Client: The target is a BLUF domain-containing protein from Comamonadaceae: MLVRLIYASKVAPNFGPMDMRDILQKSRHNNIESGITGLLVMSDGYFFQALEGDRMAVHTTYAKIMRDARHSRSVVLSASEIEKRHFTDWSMGYVLSTEKNRPLFMSYSADKYFEPLSMRAQAAESLLVEIGQHARQIGGTESLT

The starting design is a 77-residue minibinder: SAFQVILEEKDPNFFFETLLILAQFDPNLFKRIAKKAGLEADDLIFEIYSKFRTSTKEELKEYQDKYQKIAKEVEKE

In silico complex, binder last:
Amino acid sequence: MLVRLIYASKVAPNFGPMDMRDILQKSRHNNIESGITGLLVMSDGYFFQALEGDRMAVHTTYAKIMRDARHSRSVVLSASEIEKRHFTDWSMGYVLSTEKNRPLFMSYSADKYFEPLSMRAQAAESLLVEIGQHARQIGGTESLT
Amino acid sequence: SAFQVILEEKDPNFFFETLLILAQFDPNLFKRIAKKAGLEADDLIFEIYSKFRTSTKEELKEYQDKYQKIAKEVEKE
């Protein structure tokens, strides 16, 4: 059964660039072996992520993610059965928040800051789909796997 | 450090991903690299994404060599 899980979490204090590189390398190896595709955004001190794949593979992977001390306050924003993958190009895509794409992030916020922990399921899904569509058009991350 | 990885990385894909990570975690250093290339920081980010979309591995290697040289110049300053 194919599912999409969307979650957000608070990035740990002292999280650094080598931690990000390690997360991306390890998640890509896991996701290739487990048949998972997804997208990772880090913005305003939060992780915001989608995982797509078999139900058991996604749940097992999310359990590993929850035990990672490099973030806290993990919240599942959406968990749904899906007919078709959206993030097919990436074992784990990585998208920066930039001045050019920040208006898209902020179009889903009532505040001056992007804070995804309280996002409704539909909004979280719409934003990650839009970010993924934009990233597909300007950059392929397939070669990063 | 991420900057030491940038100076020494041989694989173009890992090189440019680490450069994007640097943009997030040390934006002032990334801005200095962009300025040496005649770019604003957001324009360099866009250029990196565009090169991934349109380039062969060989073309990415040539592009990497350019930015590795620039990064070494920034280190010396």
């Amino acid at each position: 059964m194919l599912v999409r899980l969307i979650y957000a979490s608070k990035v740990a204090p002292n999280f650094g660039p080598m931690d990000m590189r390690d997360i991306l390398q390890k998640s890509r190896h896991n996701n290739i072996e487990s048949g998972i595709t997804g997208l990772l955004v880090m913005s305003d001190g939060y992780f915001f992520q989608a995982l797509e794949g078999d139900r058991m593979a996604v749940h097992t992977t999310y359990a590993k993610i929850m035990r990672d001390a490099r973030h806290s306050r993990s919240v599942v924003l959406s968990a749904s059965e899906i007919e078709k993958r959206h993030f097919t190009d990436w074992s784990m895509g990585y998208v920066l928040s930039t001045e050019k794409n920040r208006p898209l992030f902020m179009s889903y916020s009532a505040d001056k800051y992007f804070e995804p922990l309280s996002m409704r399921a539909q909004a979280a899904e719409s934003l990650l789909v839009e970010i993924g569509q934009h990233a597909r058009q300007i950059g392929g991350t397939e070669s990063l796997t | 450090s991420a900057f030491q990885v940038i100076l020494e990385e041989k694989d173009p894909n890992f090189f440019f991903e680490t450069l994007l990570i640097l943009a997030q975690f040390d934006p002032n250093l990334f801005k200095r690299i962009a300025k040496k290339a005649g770019l604003e920081a957001d324009d360099l980010i866009f250029e990196i994404y565009s090169k991934f979309r349109t380039s062969t591995k060989e073309e990415l290697k040539e592009y990497q060599d350019k930015y590795q040289k620039i990064a070494k110049e920034v280190e010396k300053e």

Where do they meet?

Consultant: Binder helices 1 and 2 cover target residues F15 to R28, with helix 2 also reaching M42, Y94 and L96. Helix 4 lies along the target's L96 to K100 loop and near its I138. All structures and binding effects here are predicted, not measured.

Client: Round 1 replaces T with D at binder position 18, in helix 2, where threonine hydrogen-bonds to target R21. Does the variant gain or lose affinity?

Consultant: It gains predicted affinity and becomes the running best. D18 forms a salt bridge with target R21, and this charge pairing probably outweighs two contacts lost elsewhere.

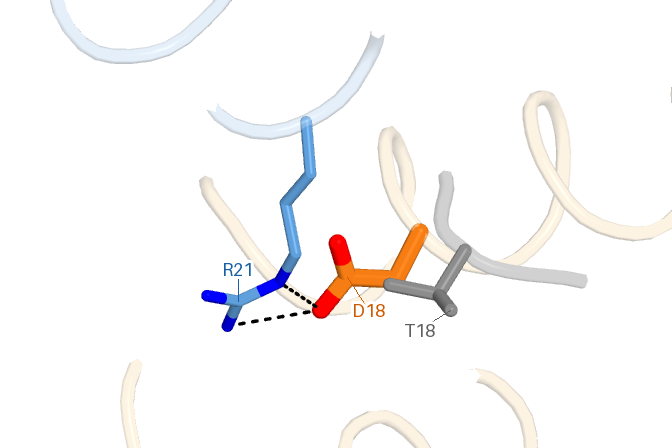
T to D at position 18 beside target R21, with the old side chain gray, the new one orange and the target blue. Only one of the repeated predictions is pictured each time, with dashes for its possible hydrogen bonds; only those that persist from model to model count as bonds in the text.

Client: Round 2 is R to I at position 53, in helix 4. Arginine pairs with target D89 and rests against W90. Is that an improvement?

Consultant: No, the prediction is roughly equal, so R53 stays. Isoleucine makes no lasting contact, suggesting that the arginine's interactions contribute little.

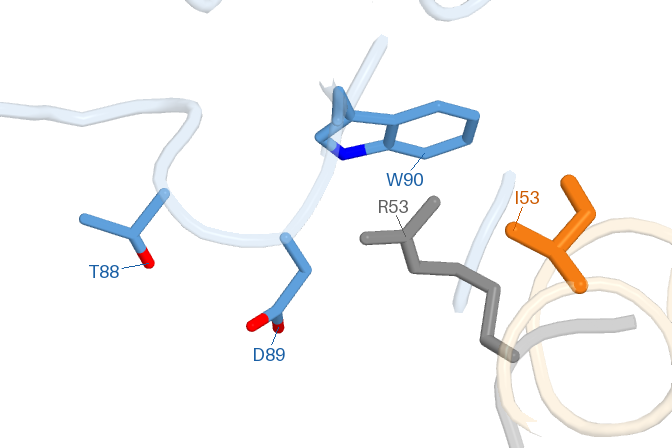
R to I at position 53, with target T88, D89 and W90.

Client: Round 3 is Y to L at position 49, in helix 4. Tyrosine touches target V95 and hydrogen-bonds to the backbone of Y94 and L96. Is this a poorer binder?

Consultant: Yes, it is predicted to be poorer. Leucine touches target R136 instead, and may be too short to engage the loop as tyrosine does.

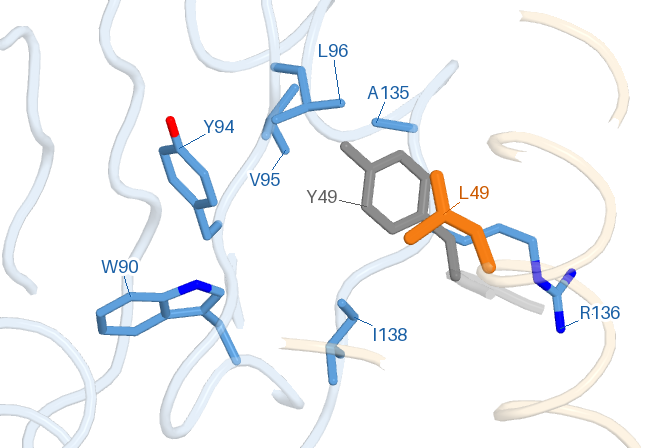
Y to L at position 49, with target Y94, V95, L96 and R136.

Client: Round 4 takes the same loop-bound tyrosine, Y to R at position 49. Is affinity gained or lost?

Consultant: Neither; predicted affinity is conserved, and Y49 stays. Arginine only grazes target Y94, V95 and L96, so the hydrogen bonds appear dispensable given a long side chain with a polar tip.

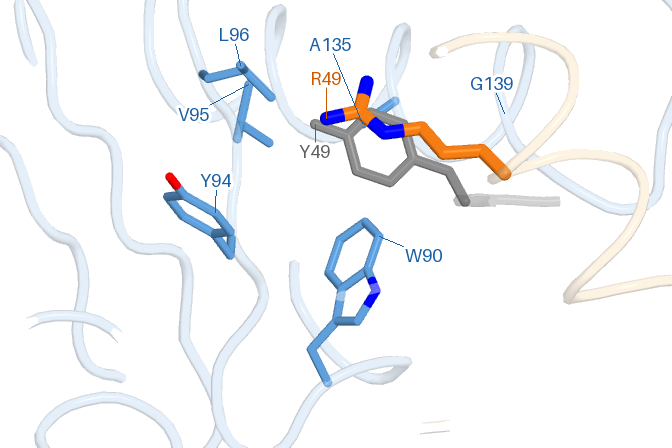
Y to R at position 49, with target Y94, V95 and L96.

Client: Round 5 combines V to F at position 5, in helix 1, with Q to V at position 24, in helix 2. V5 touches target M18 and R21; Q24 touches target M42 and L96 and hydrogen-bonds to Y94. Does this improve on the running best?

Consultant: No, it is a predicted step backward. No reliable bound arrangement emerges, so contacts cannot show which replacement is responsible.

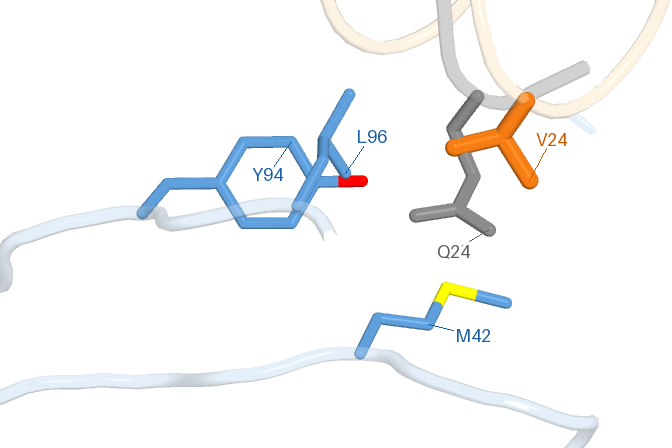
Q to V at position 24, with target M42, Y94 and L96.

Client: Round 6 makes N to S at position 13 and F to H at position 25, both in helix 2. The N13 backbone hydrogen-bonds to target R28, while F25 lies against target F15, G16, P17, M20 and M42. Is binding poorer?

Consultant: Yes, far poorer in the prediction, and the binder's placement is uncertain. Polar histidine may suit that largely hydrophobic patch badly, but the two effects cannot be separated.

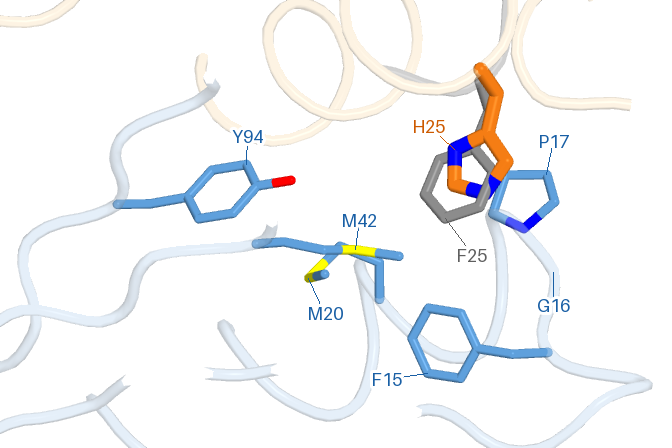
F to H at position 25, with target F15, P17, M20 and M42.

Client: Round 7 is E to D at position 17, in helix 2, where glutamate leans on target R28 and forms a salt bridge with it. Explain whether affinity rises or falls.

Consultant: Predicted affinity rises greatly, and D17 joins D18 in the running best. Aspartate keeps the bridge and touches target L24, while binder Q24 regains a hydrogen bond to the target's M42 backbone, lost in round 1. The shorter acid may let the helix sit more snugly.

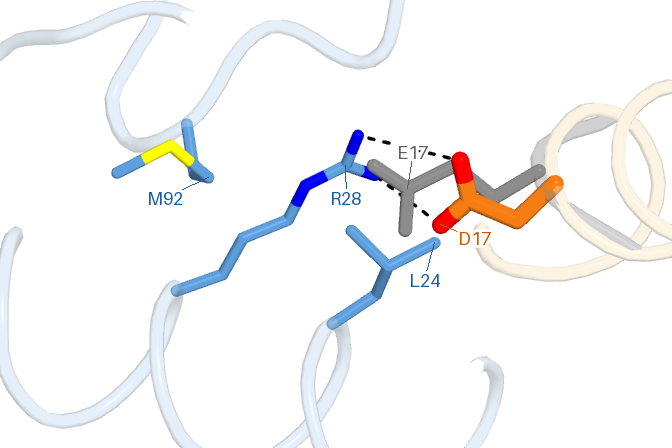
E to D at position 17, with target L24 and R28.

Client: Round 8 is S to K at position 50, in helix 4, where serine touches target G139. Is it an improvement?

Consultant: No, it is modelled as roughly equal, and S50 remains. Lysine meets the same glycine, apparently finding no partner for its charge.

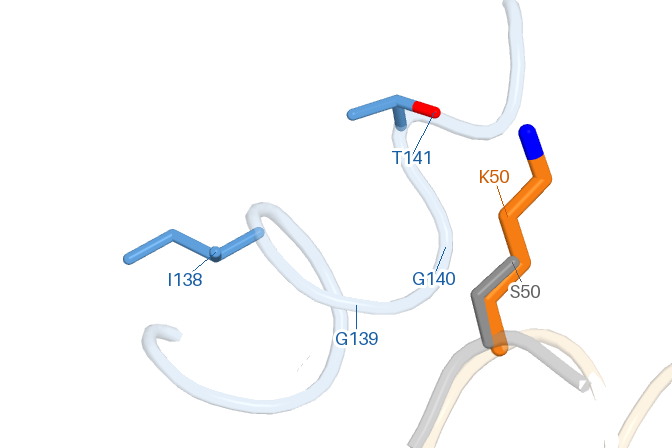
S to K at position 50, with target I138 to T141.

Client: Round 9 is F to M at position 46, in helix 4. The ring contacts target K100, H134 and I138. Is this a poorer binder?

Consultant: No, an equivalent one by prediction, so F46 stays. Methionine keeps only target I138, suggesting that the ring's wider coverage is not essential.

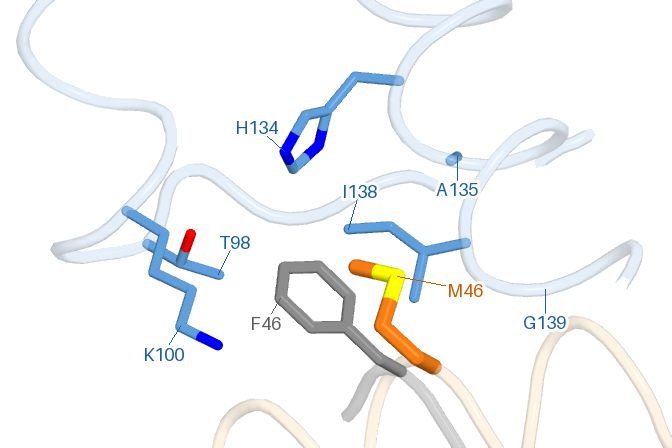
F to M at position 46, with target K100, H134 and I138.

Client: Round 10 repeats Y to L at position 49, now with binder D17 present. Tyrosine here touches target V95 and A135 and hydrogen-bonds to the L96 backbone. Does it gain or lose affinity?

Consultant: It loses a great deal of predicted affinity. Leucine retains only target V95, and binder Q24 loses its bond to target M42. Again, a short nonpolar side chain seems inadequate here.

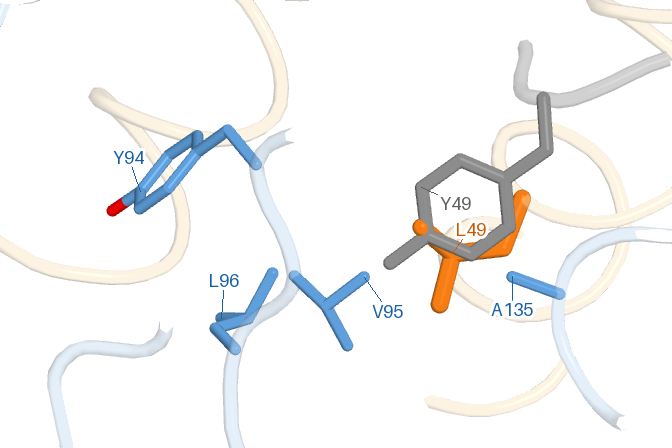
Y to L at position 49, with target V95, L96 and A135.

Client: Round 11 is I to N at position 45, in helix 4, where isoleucine sits against target L96 and T98. Does that improve on the running best?

Consultant: No, it is a large predicted step backward. Asparagine touches target V95 and L96 and hydrogen-bonds to the L96 backbone, but binder Y49 and Q24 lose their bonds to the target backbone. The new polar contact probably cannot compensate for disturbing a hydrophobic fit.

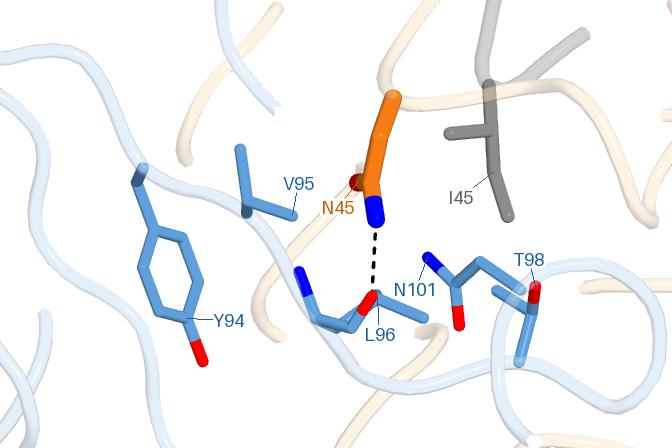
I to N at position 45, with target V95, L96 and T98 and the old binder overlaid on the new pose.

Client: Round 12 pairs Q to V at position 24 with E to I at position 47. Q24 hydrogen-bonds to target Y94 and the M42 backbone; E47, in helix 4, has no stable contact. Is binding poorer?

Consultant: Yes, it is computed to be far poorer. V24 touches target M42, Y94 and L96 without hydrogen bonds, I47 reaches target L144, and the binder shifts. Losing the amide is a plausible cause, though neither replacement is isolated.

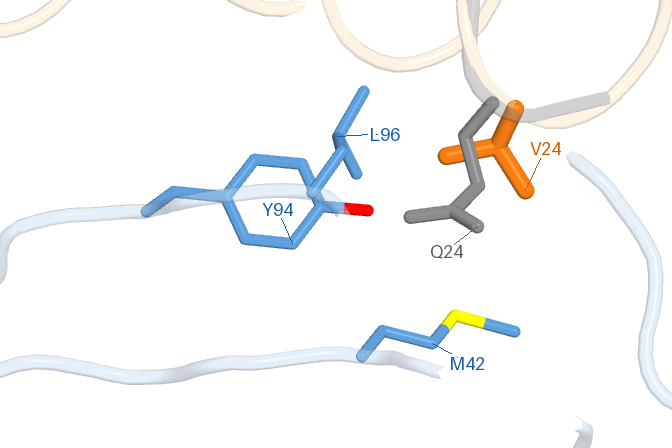
Q to V at position 24, with target M42, Y94 and L96.

Client: Round 13 is I to R at position 45, the isoleucine against target L96 and T98. Is affinity gained or lost?

Consultant: Predicted affinity falls sharply. Arginine touches the same residues, but binder Q24 loses its bond to target M42, and target K100 switches its salt bridge from binder D43 to D42. Together with asparagine, this suggests a need for a compact hydrophobic side chain.

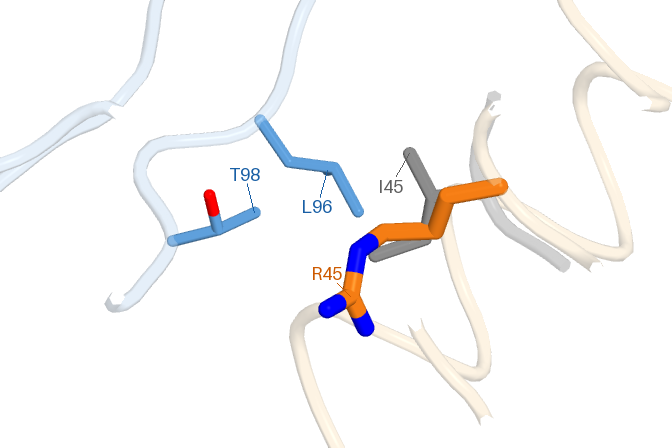
I to R at position 45, with target L96 and T98.

Client: Round 14 is A to I at position 2, in helix 1, where alanine touches target P17. Is it an improvement?

Consultant: Yes, a predicted improvement, and it is carried forward. Isoleucine reaches target M18 as well as P17, probably burying more nonpolar surface.

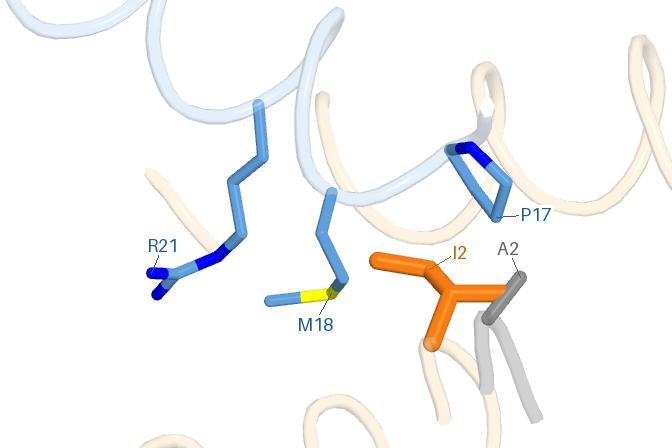
A to I at position 2, with target P17 and M18.

Client: Round 15 combines F to I at position 14, in helix 2, with F to R at position 52, in helix 4. F14 rests on target Q25, and F52 brushes target R28. Is this a poorer binder?

Consultant: No, it is predicted to be better, and both enter the running best. I14 only skims target R21 and Q25, and R52 sits near the like-charged target R28, which hardly explains the gain. New contacts from binder D18 to target R21 and binder F46 to target T98 may help, but neither replacement can be credited alone.

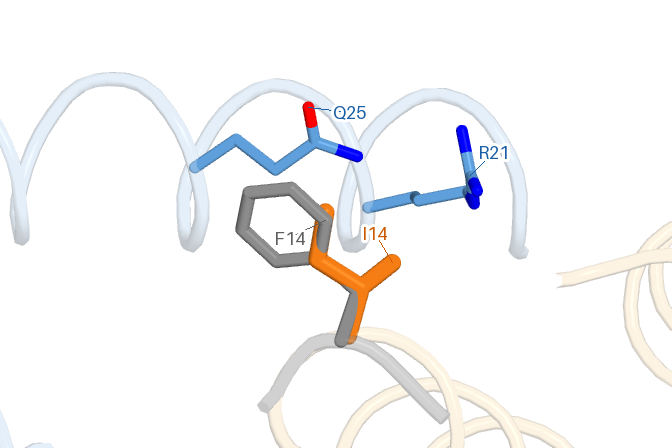
F to I at position 14, with target R21 and Q25.

Client: Round 16 is L to W at position 20, in helix 2, where leucine nestles against target Y94 and L96. Does affinity rise or fall?

Consultant: It falls steeply in the prediction. Tryptophan keeps both neighbours, but binder Q24 loses its hydrogen bonds and binder I21 leaves target Y94. The bulky ring probably crowds them out.

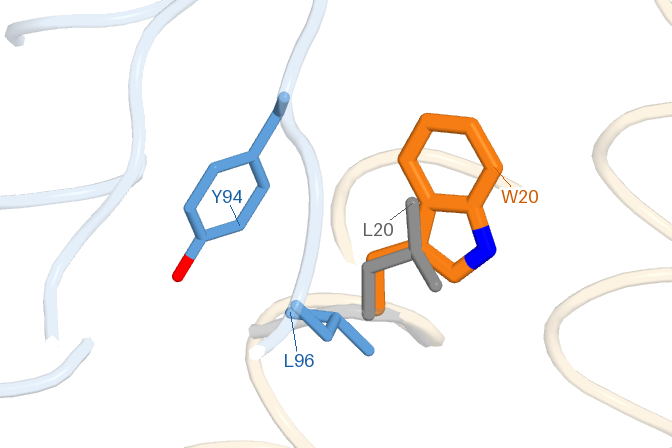
L to W at position 20, with target Y94 and L96.

Client: Round 17 is R to T at position 52, whose arginine lies close to target R28. Is that an improvement?

Consultant: No, it is roughly equal by prediction, so R52 stays. Threonine has no persistent contact, and removing the like charge seems to matter little.

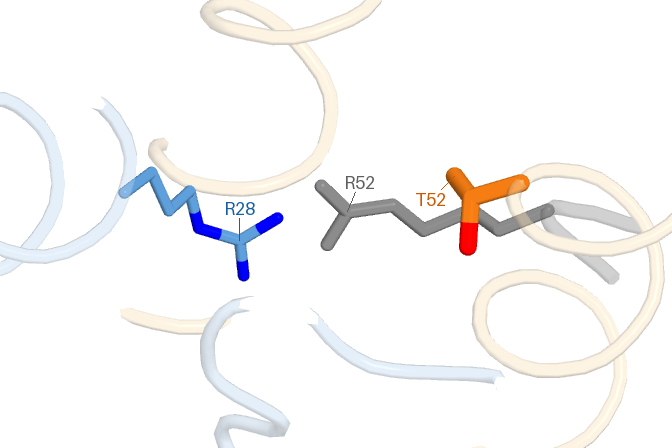
R to T at position 52, with target R28.

Client: Round 18 is R to E at position 53. Arginine now touches target R136 and hydrogen-bonds to its backbone. Is binding poorer?

Consultant: No, predicted binding is equivalent, and R53 remains. Glutamate forms a salt bridge with target R136 and a hydrogen bond to W90, perhaps trading one weak, exposed interaction for another.

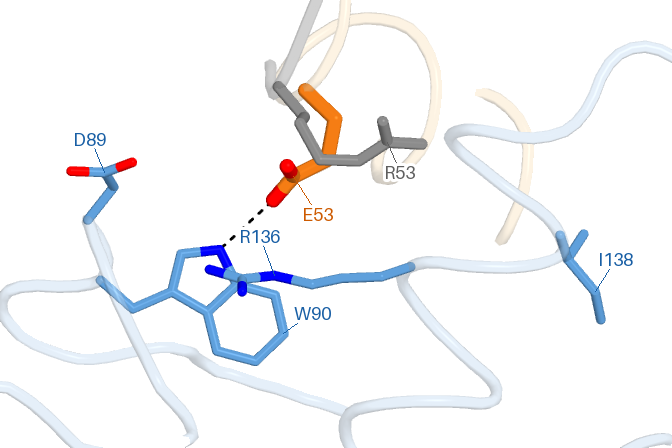
R to E at position 53, with target W90 and R136.

Client: Round 19 is Q to F at position 24. Glutamine touches target M42 and L96 and hydrogen-bonds to Y94 and the M42 backbone. Does the variant gain or lose affinity?

Consultant: It is predicted to lose heavily. Phenylalanine still touches target M42 and L96 but cannot make those hydrogen bonds, and binder I45 loses contact with target L96. The site probably needs the amide, consistent with both variants carrying V24.

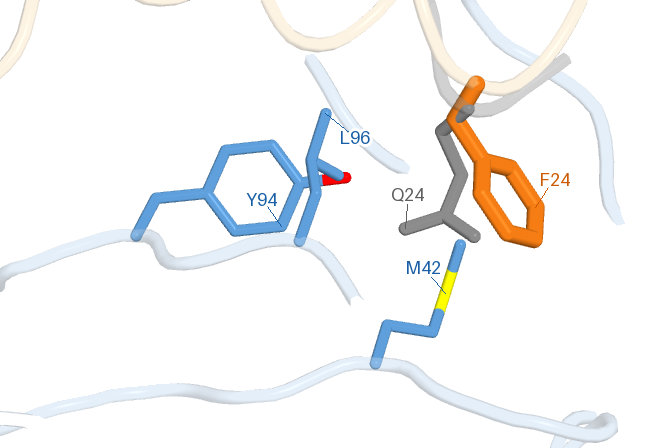
Q to F at position 24, with target M42, Y94 and L96.

Client: Which design ranks best overall?

Consultant: The one from round 15, predicted to bind far better than the start, with a confidently modelled interface. It carries I2, I14, D17, D18 and R52: SIFQVILEEKDPNIFFDDLLILAQFDPNLFKRIAKKAGLEADDLIFEIYSKRRTSTKEELKEYQDKYQKIAKEVEKE

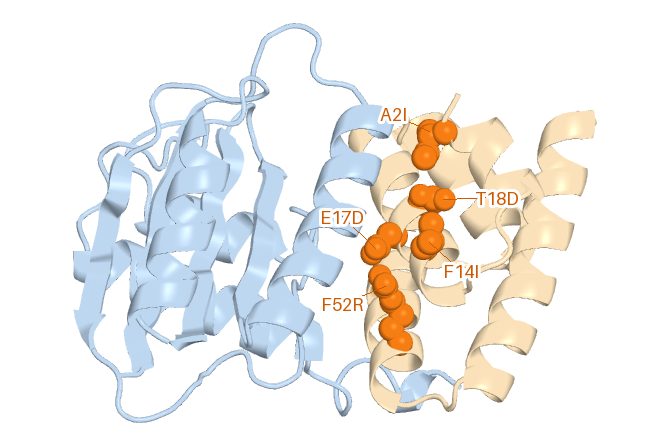
The whole final complex, with the target pale blue, the binder pale orange and side chains that differ from the start as orange spheres.

Client: What does this target want from a binder?

Consultant: The predictions favor aspartates at binder positions 17 and 18, facing target R28 and R21, and glutamine at 24, hydrogen-bonding to target Y94 and the M42 backbone. Around these they favor fitted hydrophobic side chains: binder L20 and I45 against target L96, and binder I2 against target P17. Binder F25 probably belongs with them, though it is never changed alone. Position 49 prefers tyrosine or arginine to leucine, while 46, 50, 52 and 53 tolerate the alternatives tried.

They disfavor a bulky ring at 20, nonpolar residues at 24, and polar or charged residues at 45. Such replacements can keep touching the target while the hydrogen bonds at or around them disappear.